Fitting an antibody to a HicB-like antitoxin

An aspartate sits midway along a helix of the target, a HicB-like antitoxin domain-containing protein from Planctomycetota. Greasy side chains surround it, two glutamates follow on successive turns, and a small sheet with a glycine-rich loop lies alongside. The binder is an antibody Fv, numbered sequentially along each chain. All structures and binding changes here come from computation, not from experiment.

The target sequence: MIRYKAGYKYVDGGVHAQVMDFPAAITCGQDLSEARRLLTVALLDVAETRLELGQSLPLPNPQVSDPEMDIEEPVYLHLSVSTEMEENLAGEIAS

The starting antibody: VH: EVQLVESGAEVKKPGSSVKVSCMASGGTSGIRRISWVRQAPGQGLEWMGGILRILDVINYAQKFQGRVTITADASTSTVYMELSSLRSEDTAVYYCARLELFLGEDYSSQAMDVWGQGTTVTVSS VL: QSALTQPASLSGSPGQSITISCSGSSSNPFFPLHVSWYQQHPGKAPKLIIYDVSKRPSGVSDRLSGSKSGTTASLTISGLQAEDEADYYCSSLGNYGYMVFGGGTKLTVL

Computed backbone of the complex, before any changes:
């Protein structure tokens, strides 16, 4: 479980959402509830894709802030170990 | 190289359902993110829905909510789109497409980089 | 009504450059326009030609280029050729995993 910081902005027609210390995780929703839910999915998908490509995840930055955001709050990345992740970890250990 | 192969043409009556299949080469990774897009004769492209995480997260366009069901079979690397309560305006070519995630250092974008050949569905009495 | 607005048709002569516009709603300055462009010849599936505003997949000619300014994305085709005659669609992420298409532009090469 890794703790990042989400930002949300109310906009015409919905809510913009981004993980400010993992900016590749971005979406919008029709309301705040949907934006929160979709941002969690985007964060997980982007993180898993980086790990599958052999890339590292961004380090959390509790100091990140954007004055244009209406709401800033924690968001959590819950990773499950996969066969690909296990193989990548085993390769790193063996080297 | 990933290729997507769709099922054959269908002729359906109003009120029935159609189930179109999309089989990917390259195993389960080929169907990780699949979108369905339709195109009525002489019309533009219309996004219907897609799988964001196989067997976990499926998203539908609001217009099709309640009539479309997208499912996947990881053992056969196949995604299915079922459209129910068919009407004549559902006559279209139905494409499956891989929604690829393109990652930069500080951003991501998504685009449909591999497309199936299309499945013609004709709805007539 | 499409969320992305494109001209319905454009035409150009061989060797010219043509630019196809794609405009989003101007009401959301924080909703990034991560535009992709698709080319579709008659009877064929669409083909991805531009992603992330300006990037070309492998095998796509460098005569095709993309750009954005404000809430408008543009596809430019230089050195127009007969095979460029096709329908062109812009697309953008509406929310995560949800895509929207422009209405399409029919390009005729005269």
């Amino acid at each position: 479980m890794i703790r990042y910081k989400a930002g949300y902005k109310y906009v015409d027609g919905g809510v913009h959402a981004q993980v400010m210390d993992f900016p590749a995780a971005i979406t919008c929703g029709q309301d705040l509830s949907e934006a929160r839910r979709l941002l969690t999915v985007a964060l997980l998908d982007v993180a898993e894709t980086r790990l599958e490509l052999g890339q590292s995840l961004p380090l959390p930055n509790p100091q990140v802030s954007d004055p244009e955001m209406d709401i800033e709050e924690p968001v959590y990345l819950h990773l499950s170990v996969s066969t690909e992740m296990e193989e990548n970890l085993a390769g790193e250990i063996a080297s | 190289e990933v290729q997507l192969v769709e099922s054959g043409a269908e002729v359906k009556k109003p009120g029935s359902s159609v189930k179109v299949s999309c089989m990917a080469s390259g195993g389960t990774s080929g169907i990780r993110r699949i979108s369905w897009v339709r195109q009525a004769p002489g019309q533009g492209l219309e996004w219907m829905g897609g799988i964001l995480r196989i067997l976990d997260v499926i998203n539908y366009a609001q217009k099709f909510q309640g009539r479309v069901t997208i499912t996947a079979d990881a053992s056969t690397s196949t995604v299915y789109m079922e459209l129910s309560s068919l009407r004549s305006e559902d006559t279209a070519v139905y494409y499956c497409a891989r929604l690829e995630l393109f990652l930069g250092e500080d951003y991501s974008s998504q685009a449909m980089d591999v497309w199936g050949q299309g499945t013609t569905v004709t709805v007539s009495s | 009504q499409s969320a992305l607005t494109q001209p319905a048709s454009l035409s150009g002569s061989p060797g010219q450059s043509i630019t196809i516009s794609c405009s989003g709603s101007s009401s959301n300055p924080f909703f990034p326009l991560h535009v992709s462009w698709y080319q579709q010849h008659p009877g064929k599936a669409p083909k991805l030609i531009i992603y992330d505003v300006s990037k070309r997949p492998s095998g796509v000619s460098d005569r095709l280029s993309g750009s954005k300014s404000g809430t408008t994305a543009s596809l430019t085709i230089s050195g127009l050729q007969a095979e460029d005659e096709a329908d062109y669609y812009c697309s953008s992420l509406g929310n995560y995993g949800y895509m929207v298409f422009g209405g399409g532009t029919k390009l005729t090469v005269l």

That aspartate is D45, and at the start it meets heavy-chain R33 and light-chain Y96. Each mutant is built on, and compared with, the best design so far, the incumbent.

The first mutant, heavy-chain R32Y + light-chain Y96R, has much weaker predicted binding. R32 in CDR-H1 had formed a salt bridge with target E52, while Y96 in CDR-L3 had hydrogen-bonded to D45 and rested against T27, V41 and A42. The mutant cannot be placed reliably, so its contacts are unknown, and either loss could be responsible.

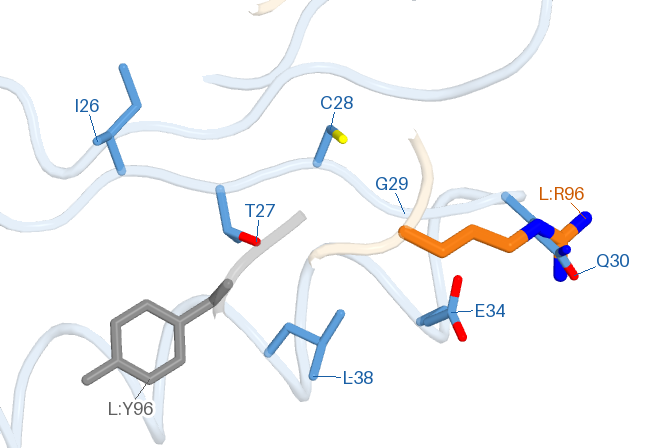
Light-chain Y96R overlaid on the earlier pose near target T27, C28 and L38, with the old side chain gray, the new one orange and the target blue. In every panel, a dashed line is a polar contact in that particular model; only those that persist from model to model count as bonds in the text.

Light-chain P29L + G97L makes predicted binding stronger and becomes the incumbent. P29 in CDR-L1 had no lasting contact, but leucine lies against target G13, G14 and C28 and makes a backbone hydrogen bond to H16. Glycines leave room for a greasy side chain to approach, which may explain the gain. L97 makes no steady contact yet, though its share cannot be separated. Heavy-chain L52 and L55 also settle onto the helix as R53 lets go.

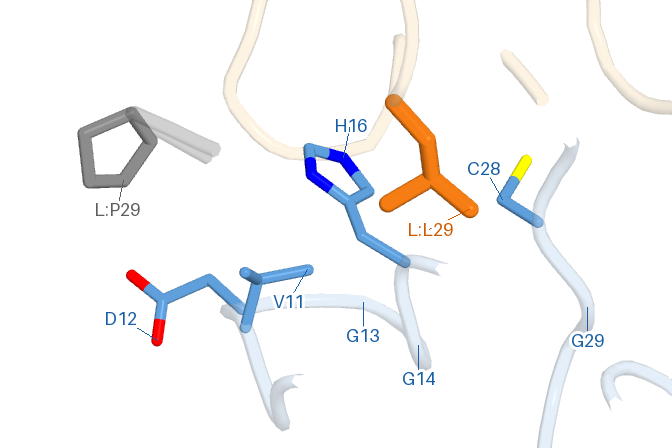
Light-chain P29L beside target G13, G14, H16 and C28, with the old binder overlaid on the new pose.

With heavy-chain G104Y + D106L, predicted binding is about the same, and the incumbent stays. In CDR-H3, position 104 hydrogen-bonds to target R50 through its backbone with either residue, and position 106 only grazes P23 and A24 before and after. The added bulk seems to find little to hold.

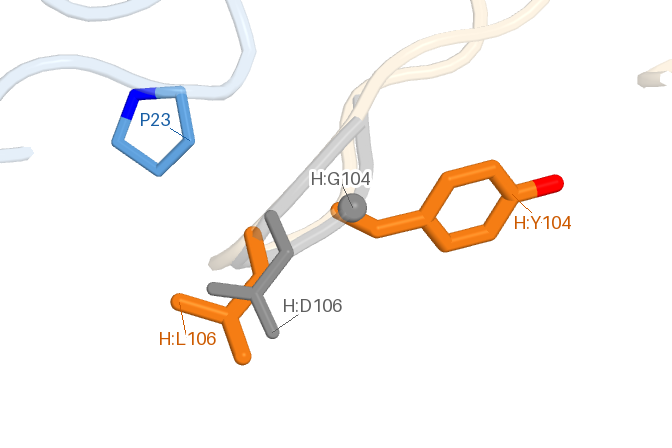
Heavy-chain G104Y + D106L near target P23.

Predicted binding is stronger with light-chain F30M alone, which is kept. Phenylalanine had covered target I26, T27 and C28, and methionine keeps only T27 and C28. A flexible side chain may fit this strand better than a rigid ring, but the contacts alone do not explain the gain.

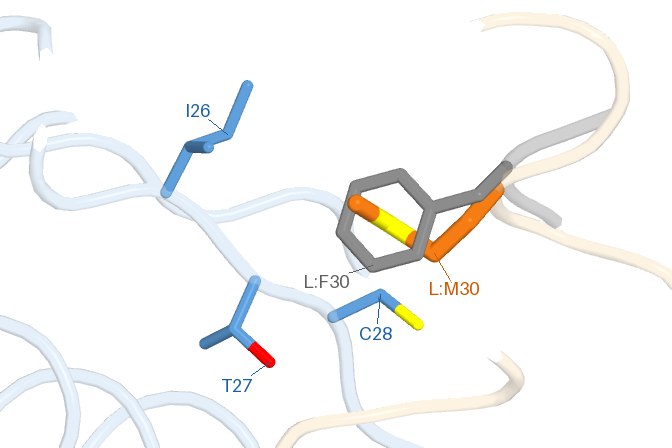
Light-chain F30M against target I26, T27 and C28.

Heavy-chain L101W + light-chain L29I gives weaker predicted binding and is dropped. Tryptophan keeps the leucine's contacts with target D45, V46 and T49 and adds a hydrogen bond to D45. Isoleucine retains the glycine loop and reaches V11, but loses the bond to H16. Heavy-chain G104 and E105 also lose their backbone bonds to R50, so the larger ring may be displacing CDR-H3.

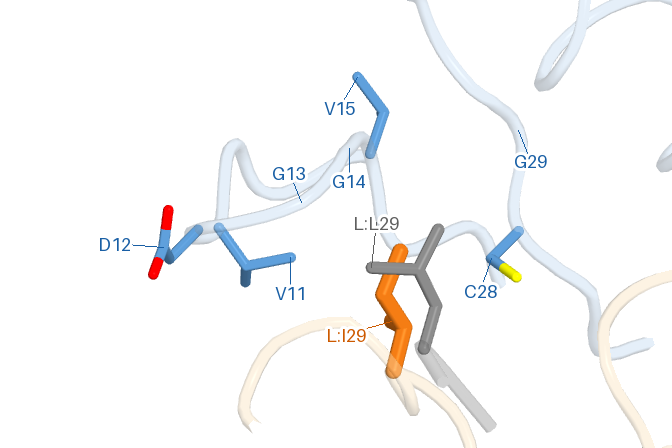
Light-chain L29I among target V11, G13, G14 and C28.

For heavy-chain R32S + light-chain L29N, predicted binding is much weaker. R32 had been pairing with target D45, E48 and E52, and the short, neutral serine holds none of them. The polar asparagine gives up the leucine's hold on the glycine loop, H16 and C28. Both ends of the interface suffer at once, and the mutant is discarded.

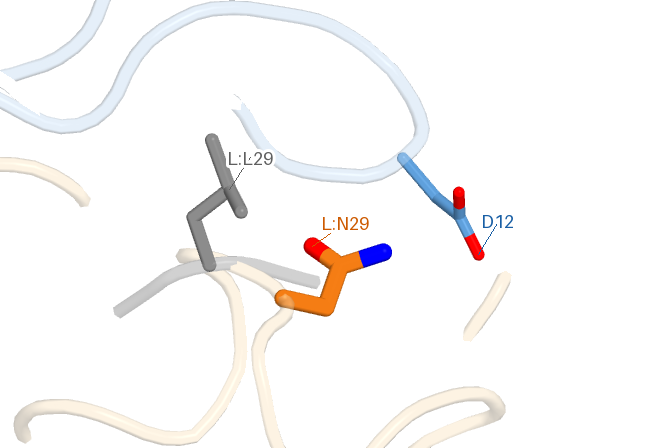
Light-chain L29N near target D12, with the old binder overlaid on the new pose.

Heavy-chain I54L + L55I swaps neighbors in CDR-H2, and predicted binding is stronger. Position 54, which had only brushed target E48, now also brushes T49 and E52. Position 55 adds E48 to its packing against L44 and D45. Even acidic side chains have carbon stems to lean on, and a better fit there may offset heavy-chain R32 losing its bridges to D45 and E48. The pair is carried forward.

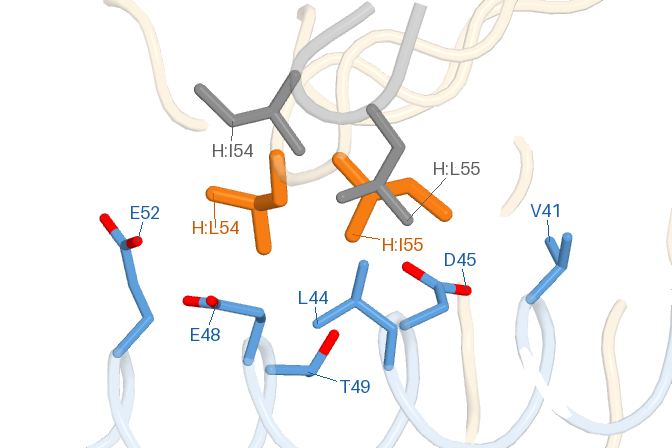
Heavy-chain I54L + L55I along target L44, D45, E48, T49 and E52.

Heavy-chain G104E + light-chain H34Y leaves predicted binding essentially unchanged and is not kept. Glutamate makes the same backbone bond to target R50 as glycine, with no salt bridge to show for its charge. Tyrosine just reaches I26, where histidine had no steady contact.

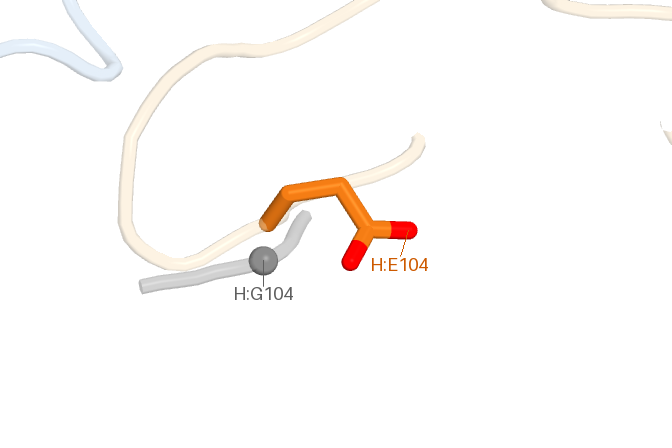
Heavy-chain G104E, with no target residue close enough to draw.

Light-chain L33E + L93P + G94E yields stronger predicted binding and takes over as incumbent. Position 33 loses a faint touch on target I26, position 93 stays out of contact, and position 94 still only skims C28. Elsewhere, heavy-chain L54 settles against E52 and E105 loses its bond to R50. Direct contacts explain little here, though a change in loop shape is possible.

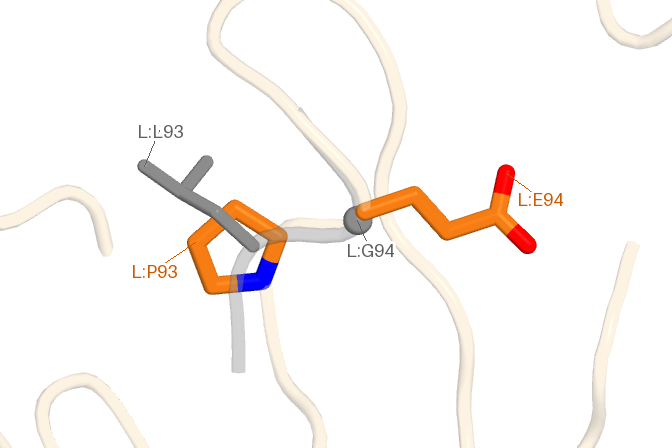
Light-chain L93P + G94E, with no target residue close enough to draw.

Predicted binding turns much weaker with light-chain L29G + Y98T, so the incumbent stands. Without a side chain, position 29 loses target V11, G13, G14 and C28, along with the H16 bond. Position 98 has no steady contact either way, although it could support CDR-L3. Heavy-chain R32 regains its bridges to D45 and E48, while L54 and I55 lose packing on the helix. As with asparagine, the missing leucine is a likely cause.

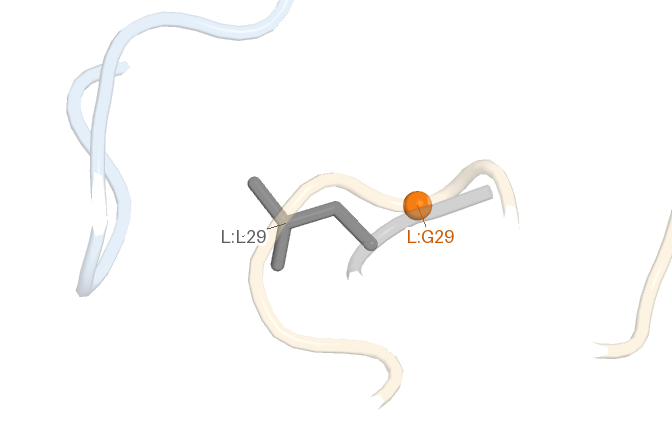
Light-chain L29G, with the old binder overlaid on the new pose and no target residue close enough to draw.

Heavy-chain R32K + L54Y + L103G has much weaker predicted binding and is set aside. Lysine forms a salt bridge with target E52, which arginine had only been grazing. However, tyrosine loses the leucine's packing on E48 and E52, and glycine at 103 abandons V46 and T49. Lost packing along the helix plausibly outweighs the new charge pair.

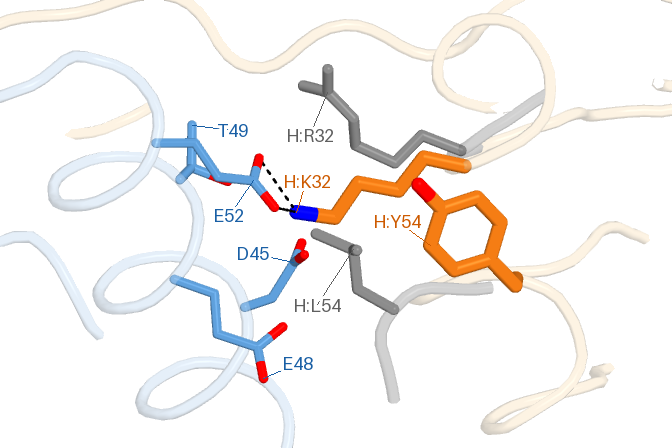
Heavy-chain R32K + L54Y near target E48, T49 and E52, with the old binder overlaid on the new pose.

With heavy-chain S108N + light-chain M99R, predicted binding is stronger, and both are adopted. Asparagine stays against target A24 but lacks the serine's hydrogen bond to its backbone, and position 99 makes no steady contact before or after. The benefit may be indirect: heavy-chain R32 now leans on T49, L52 meets D45 and R53 pairs with E52, even as G104 releases R50.

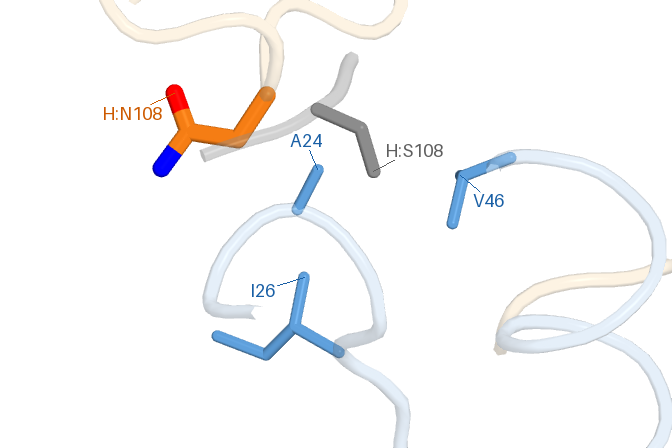
Heavy-chain S108N near target A24, I26 and V46.

Heavy-chain L101S makes no real difference to predicted binding and is left out. By now the leucine only brushes target D45 and V46, so little seems lost when serine withdraws. Light-chain L29 trades G13 for V11 and loses its H16 bond, suggesting that this bond is dispensable.

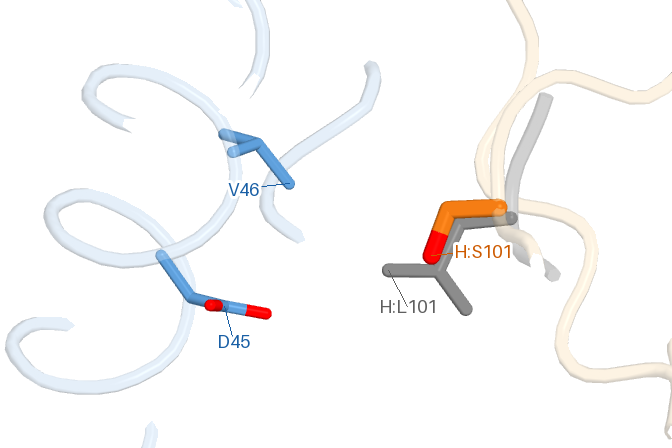
Heavy-chain L101S near target D45 and V46.

For heavy-chain R32K + R33M, predicted binding comes out much weaker, and neither is kept. R33 had bridged to target D45 and hydrogen-bonded to T49, and the uncharged methionine does neither. Lysine at 32 stays on T49 but switches its bridge from E52 to D45, apparently a poor replacement for two arginines. Light-chain L29 and M30 also lose part of their grip.

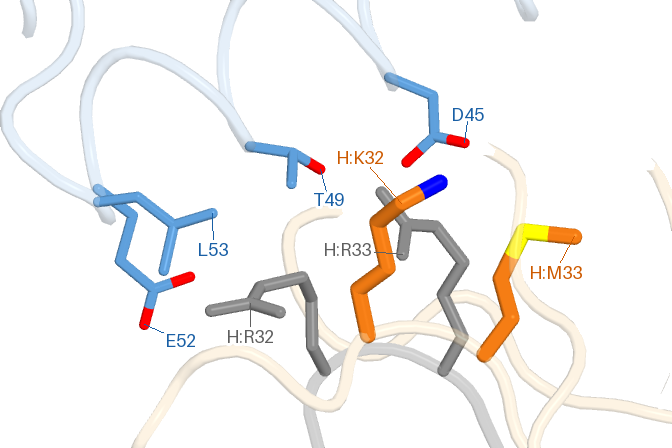
Heavy-chain R32K + R33M facing target D45, T49 and E52.

Heavy-chain I55L + light-chain E94D + Y96R gives much weaker predicted binding. Leucine at 55 keeps target D45 but exchanges L44 and E48 for V41, and aspartate at 94 loses a slight touch on C28. Y96 had lain against A42 and hydrogen-bonded to D45 and, through its backbone, T27. Arginine holds none of these, despite the nearby acid. Both mutants containing Y96R fare badly, which suggests the ring matters, though neither isolates it.

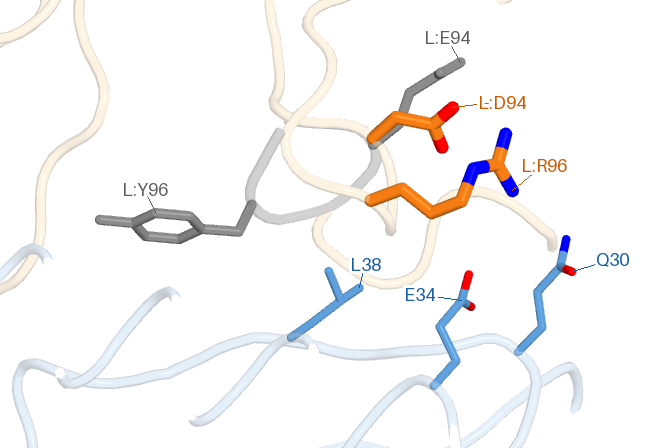
Light-chain E94D + Y96R near target Q30, E34 and L38, with the old binder overlaid on the new pose.

The best design is therefore the incumbent that gained S108N + M99R. It carries heavy-chain I54L + L55I + S108N and light-chain P29L + F30M + L33E + L93P + G94E + G97L + M99R. Its predicted binding is much stronger than the start's, and its interface is modelled with confidence.

The final antibody: VH: EVQLVESGAEVKKPGSSVKVSCMASGGTSGIRRISWVRQAPGQGLEWMGGILRLIDVINYAQKFQGRVTITADASTSTVYMELSSLRSEDTAVYYCARLELFLGEDYNSQAMDVWGQGTTVTVSS VL: QSALTQPASLSGSPGQSITISCSGSSSNLMFPEHVSWYQQHPGKAPKLIIYDVSKRPSGVSDRLSGSKSGTTASLTISGLQAEDEADYYCSSPENYLYRVFGGGTKLTVL

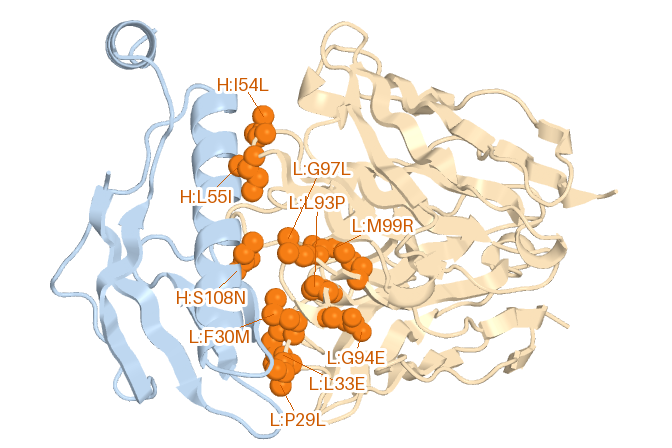
The whole final complex, with the target pale blue, the binder pale orange and side chains that differ from the start as orange spheres.

The predictions favor a binder that meets the target's acidic helix with both charge and packing. That means arginines at heavy-chain 32, 33 and 53 for D45 and E52, with leucine at 54 and isoleucine at 55 along L44, E48 and T49. On the light chain, they favor tyrosine at 96 between T27, A42 and D45, leucine at 29 on the glycine loop, and methionine at 30 against the strand, with N95 and L97 covering L38.

They argue against removing the CDR-H1 arginines, putting glycine or asparagine at light-chain 29, or trading Y96 for a charge, though each was tried only alongside other substitutions. Bulkier side chains at heavy-chain 101, 104 and 106 bring no predicted benefit in the combinations tried.